User: The target is a DUF2507 domain-containing protein from Bacillaceae, and the binder is a 67-residue minibinder.

Target sequence: MQKKMQEFDKDYMEQLITHGAGHDILRFVSLPDLLGENASSILYVMGKKLARKVNPTSMEQVEDFFIQMGWGNLSLIKQKRHEMTFELSGAPVVHRWNVGVGQEYRMEAGFLAASIEQIKELACECVDENVPKKEHVQFNVYFAKED

Starting binder sequence: MRSDDRRARRSARRRRRDILRLLRERRSLARALRRAARSGGPDAALYRRLYEYIKEDVEIFERRFLR

Structure prediction before any mutation:
Amino acid sequence: MQKKMQEFDKDYMEQLITHGAGHDILRFVSLPDLLGENASSILYVMGKKLARKVNPTSMEQVEDFFIQMGWGNLSLIKQKRHEMTFELSGAPVVHRWNVGVGQEYRMEAGFLAASIEQIKELACECVDENVPKKEHVQFNVYFAKED
Amino acid sequence: MRSDDRRARRSARRRRRDILRLLRERRSLARALRRAARSGGPDAALYRRLYEYIKEDVEIFERRFLR
């Protein structure tokens, strides 16, 4: 039987863990430079595709994945009928800010949107927004309105 | 006192701003792919296929979030 990349569970992810600088340089320097002016759209799609492979079934799994990937600590800070607001914080986010990387988290926004869509079965989209004074990233998640 | 109304209006403006930002970015990618497909060369068929995918995604996005 052909093994798919189906097992993005905790044990699998621990085997993939690499040095944090390797991730940060590739994700926030090299990849955006390669992708050019359309980097935001491409990274967003990449995040959505990753979420479909990882296939988290709860928000706890999404939060755990953010930690395992070194993206940061994800917390829900506001929920309304047609939107959710998350905060991304923690040492990795602060460190990226201090060295001048982490200007966008569009791939992580795409991952979050697709994950929430899978978990809640409601179409949604996500925008990342830096909060400079707090050294946090904010994710604004918007659900489609049915009427 | 209409504080609920002001808050609702600010929230609606923020949502529209963010939705239009995402749409603008996606449309920009579609235009870049269309240009790549039209310039010819050995990869034109690949760029056309990617363009059709993103174009359909834009149309779905518009139906879900602009109506």

Every structure and every binding outcome we discuss is computed by a structure prediction model, not measured. The starting binder is the first working design. Does combining E25L with F65A disrupt its predicted association with the target?

Advisor: In the working design, the binder's Glu25, on its first helix, has a backbone hydrogen bond to the target's Ser41 and a salt bridge with its Arg106. Phe65, on the second helix, packs against the target's Cys124, Glu125, Phe143 and Ala144. Yes, predicted association is severely disrupted, so the working design stays. The model finds no trustworthy placement for the mutant, so its new contacts can't be read. Leucine can't pair with Arg106 and alanine is much smaller than phenylalanine; either loss could matter.

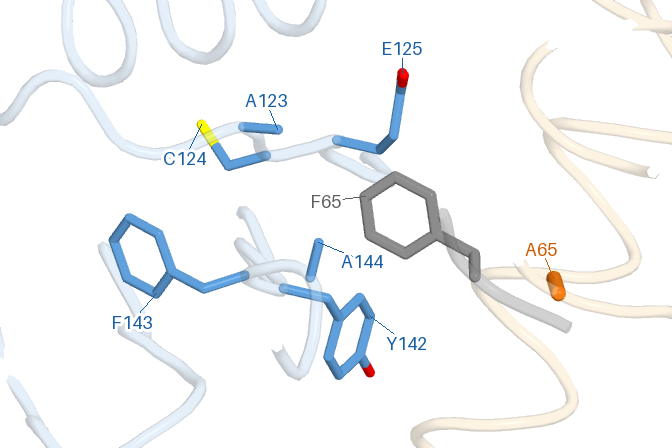
F65A with the old side chain gray, the new one orange and the target's Ala123, Cys124, Glu125, Tyr142, Phe143 and Ala144 blue, the mutant laid onto the earlier design's pose. Throughout, dashed lines are the polar contacts of just the one model drawn; some don't hold up in repeat predictions, and the text doesn't count them.

User: I only have budget for mutants predicted to improve binding. Does E25R with R26Y qualify?

Advisor: Glu25 has the contacts just described. Its neighbor Arg26 has a backbone hydrogen bond to Ser41 and a salt bridge with the target's Glu125, though it sits near the like-charged Lys48. The mutant doesn't qualify; predicted binding falls steeply. Arg25 now faces Arg106, and Tyr26 packs on the target's Tyr44 instead. The binder's Tyr53 and Ile54 gain contacts around Val45, while Ser28 and Leu29 lose their hydrogen bonds to Asn38. Swapping attraction for repulsion at Arg106 is a likely contributor.

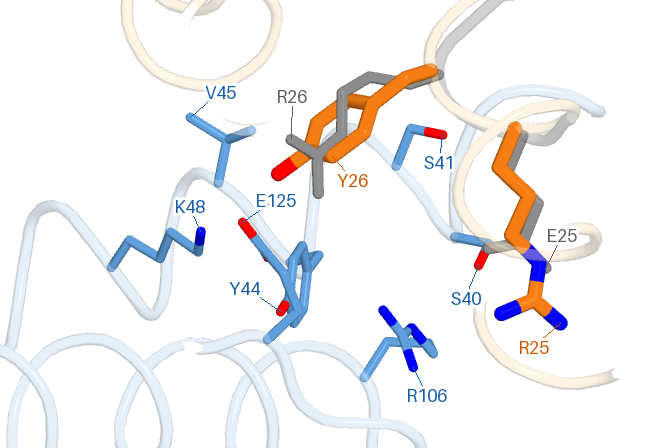
R26Y and E25R beside the target's Ser40, Ser41, Tyr44, Val45, Lys48, Arg106 and Glu125.

User: From the same working design, is L22F with F61Y predicted to bind more tightly?

Advisor: Leu22, on the first helix, packs on the target's Val127, and Phe61, on the second, packs on Glu125. No, predicted binding is far weaker. No reliable pose emerges, so the contacts can't explain it. Phenylalanine may be too bulky for leucine's place, and tyrosine adds a polar group at 61, but the two changes aren't separated.

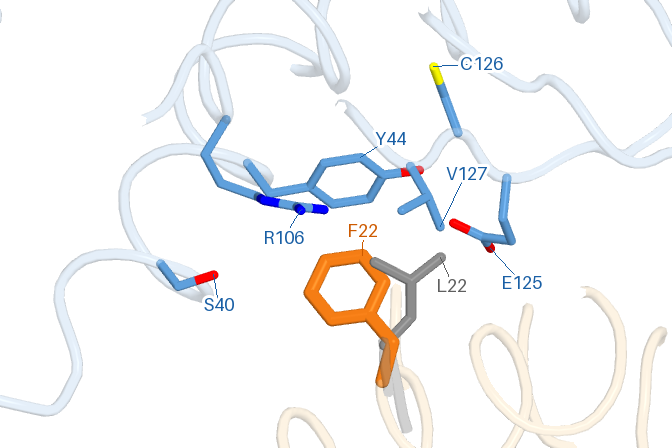
L22F beside the target's Ser40, Tyr44, Arg106, Glu125, Cys126 and Val127.

User: Does R14E with D18P make the binder stickier, by prediction?

Advisor: Arg14 makes only slight contact with the target's Tyr142. Asp18, one helical turn on, packs on Val127 and Tyr142 and hydrogen-bonds to Asn140 and Tyr142. No, it is predicted to be much less sticky. Glu14 has no lasting contact, Pro18 keeps only the packing on Tyr142, and the whole binder shifts. Ser11 loses its hydrogen bond to Glu83 and Arg17 its salt bridge with Glu129. Proline tends to break helices, which probably contributes.

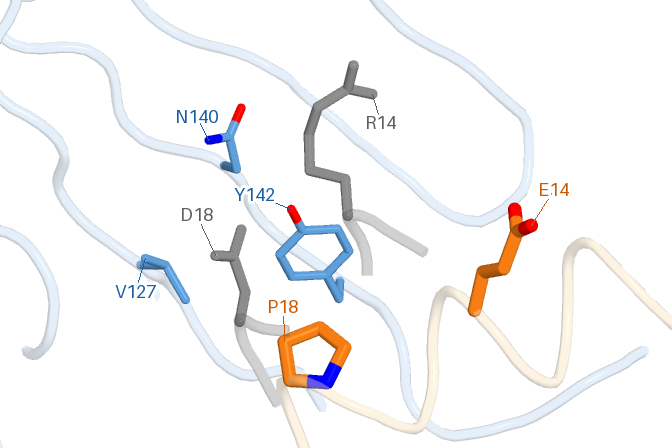
D18P and R14E beside the target's Val127, Asn140 and Tyr142.

User: Does D18S with R21K disrupt predicted association?

Advisor: Asp18 has the packing and hydrogen bonds just described; Arg21 sits near the target's like-charged Arg106. Yes, association is predicted to be disrupted, though less drastically than in the earlier mutants. Ser18 still packs on Val127 and Tyr142 but shows no hydrogen bonds, while Lys21 remains near Arg106. Ile19 also loses Tyr142. The missing hydrogen bonds at 18 are the plainest candidate.

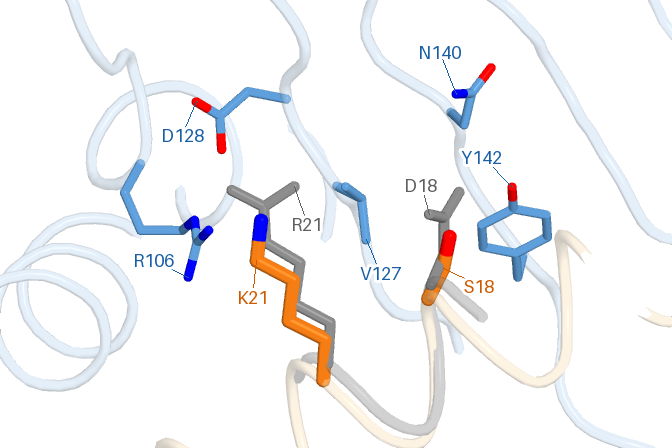
D18S and R21K beside the target's Arg106, Val127, Asp128, Asn140 and Tyr142.

User: Would L29E with F61L qualify as a predicted improvement?

Advisor: Leu29, near the end of the first helix, packs on the target's Asn38, Ser41 and Ile42 and has a backbone hydrogen bond to Asn38. Phe61 packs on Glu125. It doesn't qualify; predicted binding goes down by a wide margin. The mutant's placement is too uncertain to read. Glu29 puts a charge where leucine packed, and Leu61 gives up an aromatic ring; either might hurt.

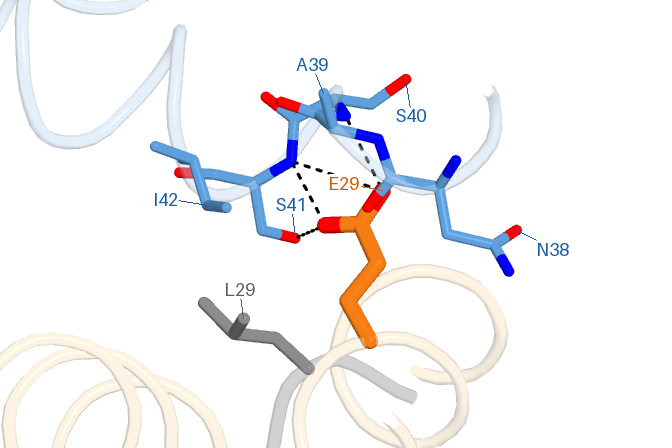
L29E beside the target's Asn38, Ala39, Ser40, Ser41 and Ile42.

User: Is R15F with D18V predicted to bind more tightly than the working design?

Advisor: Arg15 packs on the target's Tyr142 and Lys145, and its side chain hydrogen-bonds to the backbone of Phe143, despite Lys145's like charge. Asp18 contributes its own hydrogen bonds. No, binding is predicted to be much weaker, with no dependable pose. Both replacements are hydrophobic and can't make those side-chain hydrogen bonds, a probable reason.

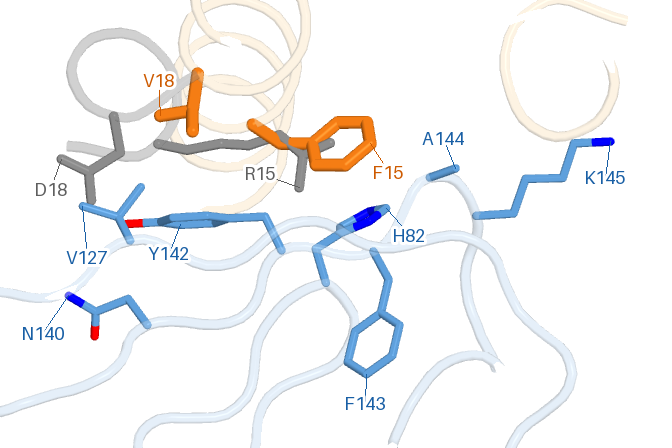
R15F and D18V beside the target's His82, Val127, Asn140, Tyr142, Phe143, Ala144 and Lys145.

User: What about L22Y with S28T: stickier, by prediction?

Advisor: Leu22 packs on Val127, and Ser28 hydrogen-bonds to the target's Asn38. No, the mutant is predicted to be far less sticky, and its pose can't be trusted. As with L22F, a large aromatic ring may fit poorly at 22, but S28T could also contribute.

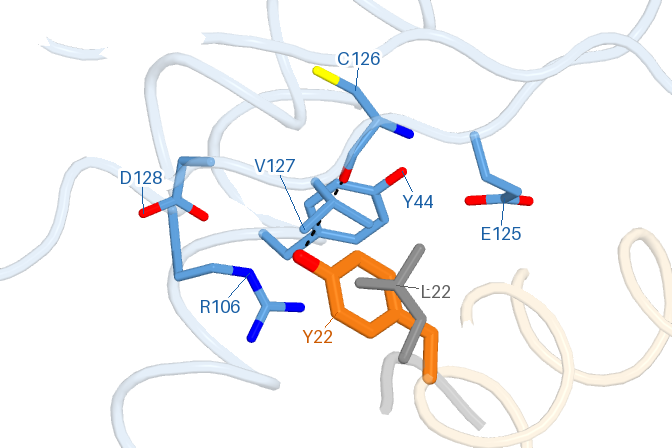
L22Y beside the target's Tyr44, Arg106, Glu125, Cys126, Val127 and Asp128.

User: Does R15A with F65W disrupt predicted association?

Advisor: Arg15 has its packing and its hydrogen bond to Phe143's backbone; Phe65 packs on Cys124, Glu125, Phe143 and Ala144. Yes, predicted association is disrupted, by a plain rather than a large step. Trp65 keeps all of Phe65's contacts and adds Tyr142, while Ala15 keeps only Tyr142. That makes the loss of arginine's hydrogen bond a reasonable suspect, though not a proven one.

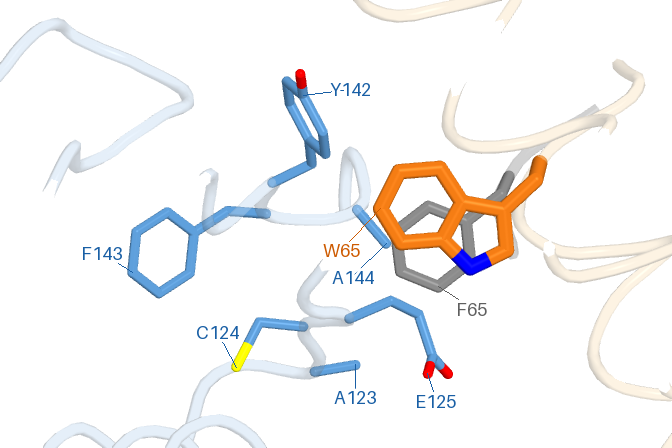
F65W beside the target's Ala123, Cys124, Glu125, Tyr142, Phe143 and Ala144.

User: Does R15S with F65Y fit a budget for predicted improvements only?

Advisor: The same two binder residues change, with the same starting contacts. It doesn't fit; predicted binding drops sharply. The model can't place the mutant confidently. Serine is short and uncharged, so it can't replace arginine's reach, and tyrosine brings a polar group to 65. The prediction doesn't apportion the blame.

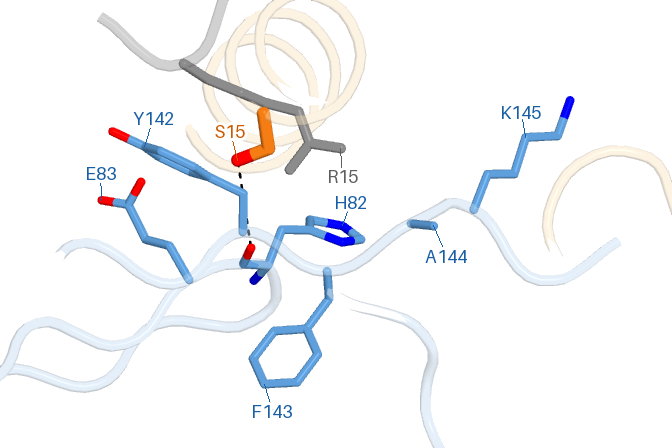
R15S beside the target's His82, Glu83, Tyr142, Phe143, Ala144 and Lys145.

User: Is R15M with R21E predicted to bind more tightly?

Advisor: Arg15 is as before, and Arg21 lies near the like-charged Arg106. No, binding is predicted to be far weaker, even though Glu21 would replace a repulsive charge with an attractive one. No clear pose shows whether it does. Methionine is long but lacks arginine's charge and hydrogen-bonding ability, which may be the cost.

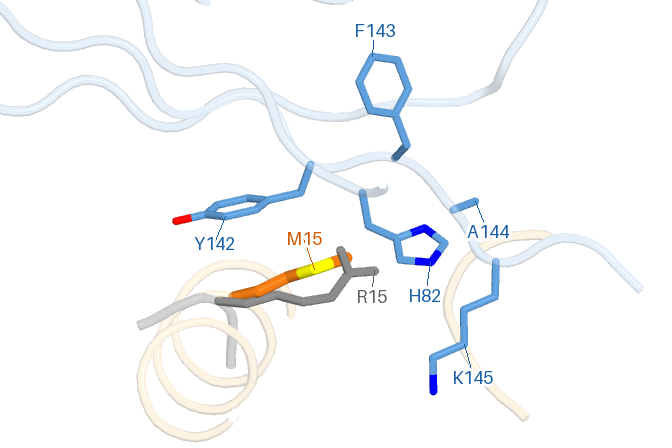
R15M beside the target's His82, Tyr142, Phe143, Ala144 and Lys145.

User: Does L29I with F65L make the binder stickier, by prediction?

Advisor: Leu29 packs on Asn38, Ser41 and Ile42 and has its backbone hydrogen bond to Asn38; Phe65 has its four packing partners. No, it is predicted to be much less sticky. Ile29 loses Ile42 and the hydrogen bond, and Leu65 only grazes Ala144. Tyr53 gains Val45 and Lys49, evidently without compensating. Losing the aromatic ring at 65 probably matters, but the changes came together.

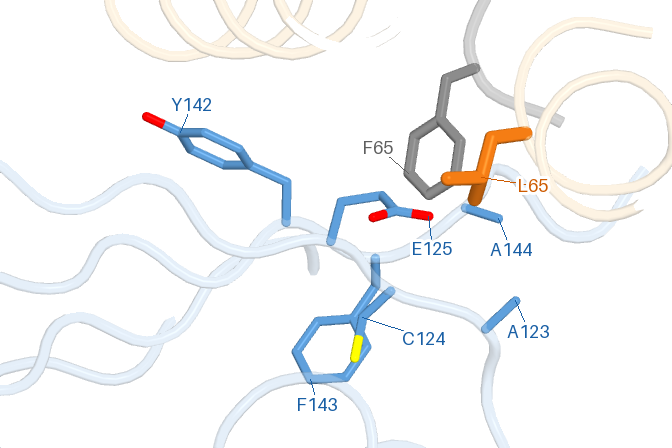
F65L beside the target's Ala123, Cys124, Glu125, Tyr142, Phe143 and Ala144.

User: And I19L with R67P: is predicted association disrupted?

Advisor: Ile19, on the first helix, packs on the target's Tyr142. Arg67, at the chain's loose end, just brushes Asp147. No, association is predicted to be promoted, so both changes carry forward. Leu19 still packs on Tyr142, Pro67 has no lasting contact, and Phe65 gains Ala123. Those small differences don't really explain the gain.

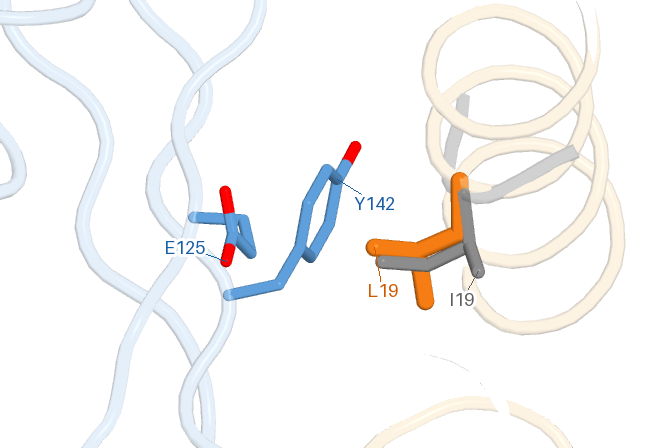
I19L beside the target's Glu125 and Tyr142.

User: With I19L and R67P in the working design, does adding R14K with D18A qualify as a predicted improvement?

Advisor: Arg14 now forms a salt bridge with the target's Glu83, near like-charged Lys78. Asp18 keeps its packing and hydrogen bonds, with Glu129's like charge nearby. It doesn't qualify; predicted binding goes down. Lys14 makes only glancing contacts, and Ala18 still packs on Val127 and Tyr142 but can't hydrogen-bond through its side chain. That loss is a plausible cause, though the salt bridge to Glu83 goes too.

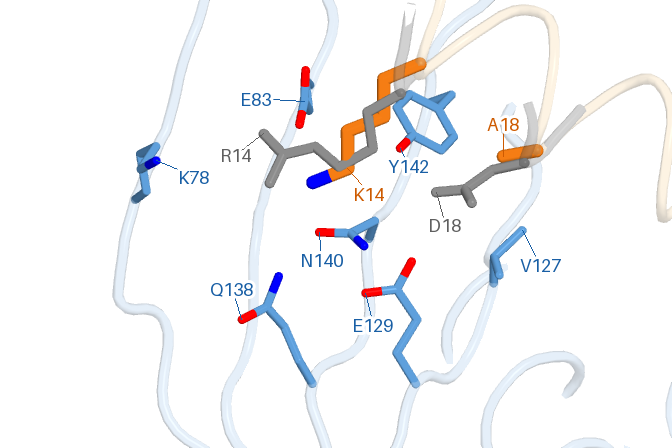
D18A and R14K beside the target's Lys78, Glu83, Val127, Glu129, Gln138, Asn140 and Tyr142.

User: Is R14D with D18H predicted to bind more tightly than that working design?

Advisor: The old contacts at 14 and 18 are the ones just given. No, binding is predicted to be weaker. His18 actually touches more, packing on Val127, Glu129, Asn140 and Tyr142 and hydrogen-bonding to Glu129 and Tyr142, so its contacts don't explain the loss. Asp14 only grazes Tyr142; its negative charge can't bridge to Glu83, which may be part of the answer.

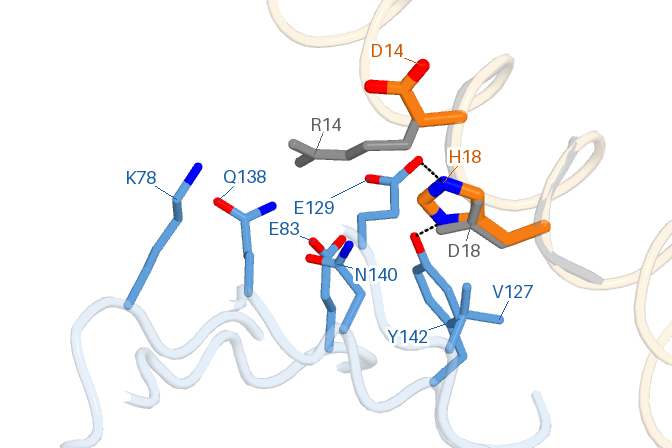
D18H and R14D beside the target's Lys78, Glu83, Val127, Glu129, Gln138, Asn140 and Tyr142.

User: Does R26S with L29N make the binder stickier, by prediction?

Advisor: Arg26 has a salt bridge with Glu125 but sits near Lys48; Leu29 packs on Asn38, Ser41 and Ile42 and has a backbone hydrogen bond to Asn38. Yes, it is predicted to be stickier, and both changes join the working design. Ser26 hardly meets Ser41, but Asn29 packs on Asn38 and Ser41 and hydrogen-bonds to Ser40 and Ser41. Glu25 gains a hydrogen bond to Ser40, Leu33 reaches Asn38 and Leu50 reaches Ile42. A polar side chain at 29 seems to suit this serine-rich patch.

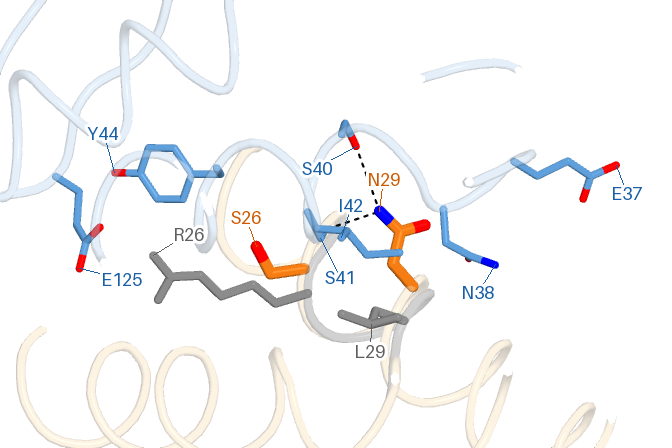
L29N and R26S beside the target's Glu37, Asn38, Ser40, Ser41, Ile42, Tyr44 and Glu125.

User: From there, does R14K with S26Q disrupt predicted association?

Advisor: Arg14 bridges to Glu83, and Ser26 makes that faint contact with Ser41. No, association is predicted to be promoted, and both changes are kept. Lys14 now forms a salt bridge with Glu129, while Gln26 packs on and hydrogen-bonds to Ser41. Asn29 loses Ser40. The longer polar side chain at 26 probably helps; R14K, seen earlier beside D18A, is at least tolerated here.

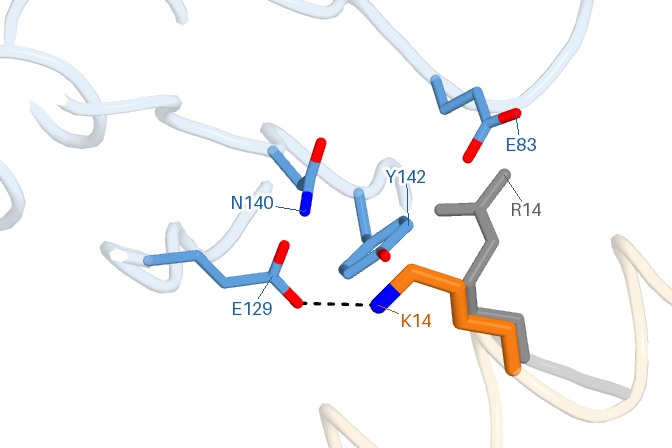
R14K beside the target's Glu83, Glu129, Asn140 and Tyr142.

User: Does D57A with R64L qualify as a predicted improvement on this design?

Advisor: Both residues are on the second helix. Asp57 packs on Val45 and Lys48 and forms a salt bridge with Lys48, though Glu125 is nearby; Arg64 bridges to Glu117 and packs on Ala123. It doesn't qualify; predicted binding falls heavily. Ala57 and Leu64 keep only slight contacts, and Gln26 loses Ser41. Giving up two salt bridges at once is the likely reason, with no way to divide the cost.

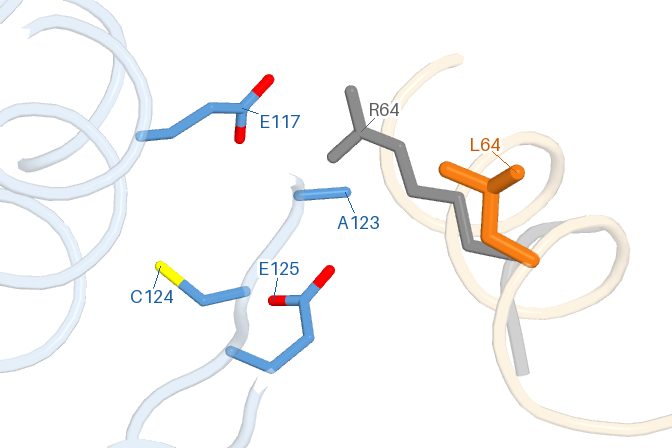
R64L beside the target's Glu117, Ala123, Cys124 and Glu125.

User: Which design is the overall best, then, and what does this target want from a binder?

Advisor: The best is the working design carrying R14K, I19L, R26Q, L29N and R67P, predicted to bind far better than the start, with a confident interface.

Final binder sequence: MRSDDRRARRSARKRRRDLLRLLREQRSNARALRRAARSGGPDAALYRRLYEYIKEDVEIFERRFLP

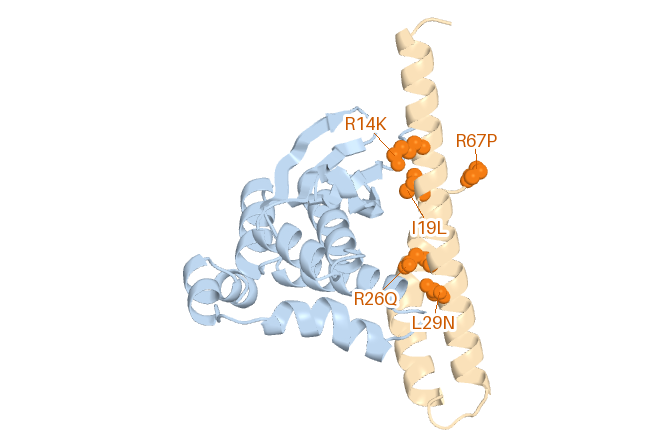
The whole final complex, with the target pale blue, the binder pale orange and the side chains that differ from the start as orange spheres.

The predictions favor two helices with distinct jobs. On the first, keep Arg15 for Phe143's backbone and Asp18 for Tyr142; every replacement tried at either position sits in a losing mutant, always alongside another change. Keep Glu25 opposite Arg106, and leucine rather than a large aromatic at 22. Place polar, uncharged side chains at 26 and 29, where Gln26 and Asn29 meet Ser41; glutamate and isoleucine at 29 both appear in losing mutants. At 14, a positive charge can reach Glu83 or Glu129, whereas acidic replacements come with losses.

On the second helix, keep phenylalanine at 61 and 65: even tyrosine at either position, or tryptophan at 65, accompanies a loss. Retain Asp57 for Lys48 and Arg64 for Glu117, while Tyr53 and Ile54 cover the target's Ile42 and Val45. Avoid proline within the helices, like charges facing Arg106, and trading charged partners for plain hydrophobics. Because the changes came in pairs, these are leanings for single positions, not proofs.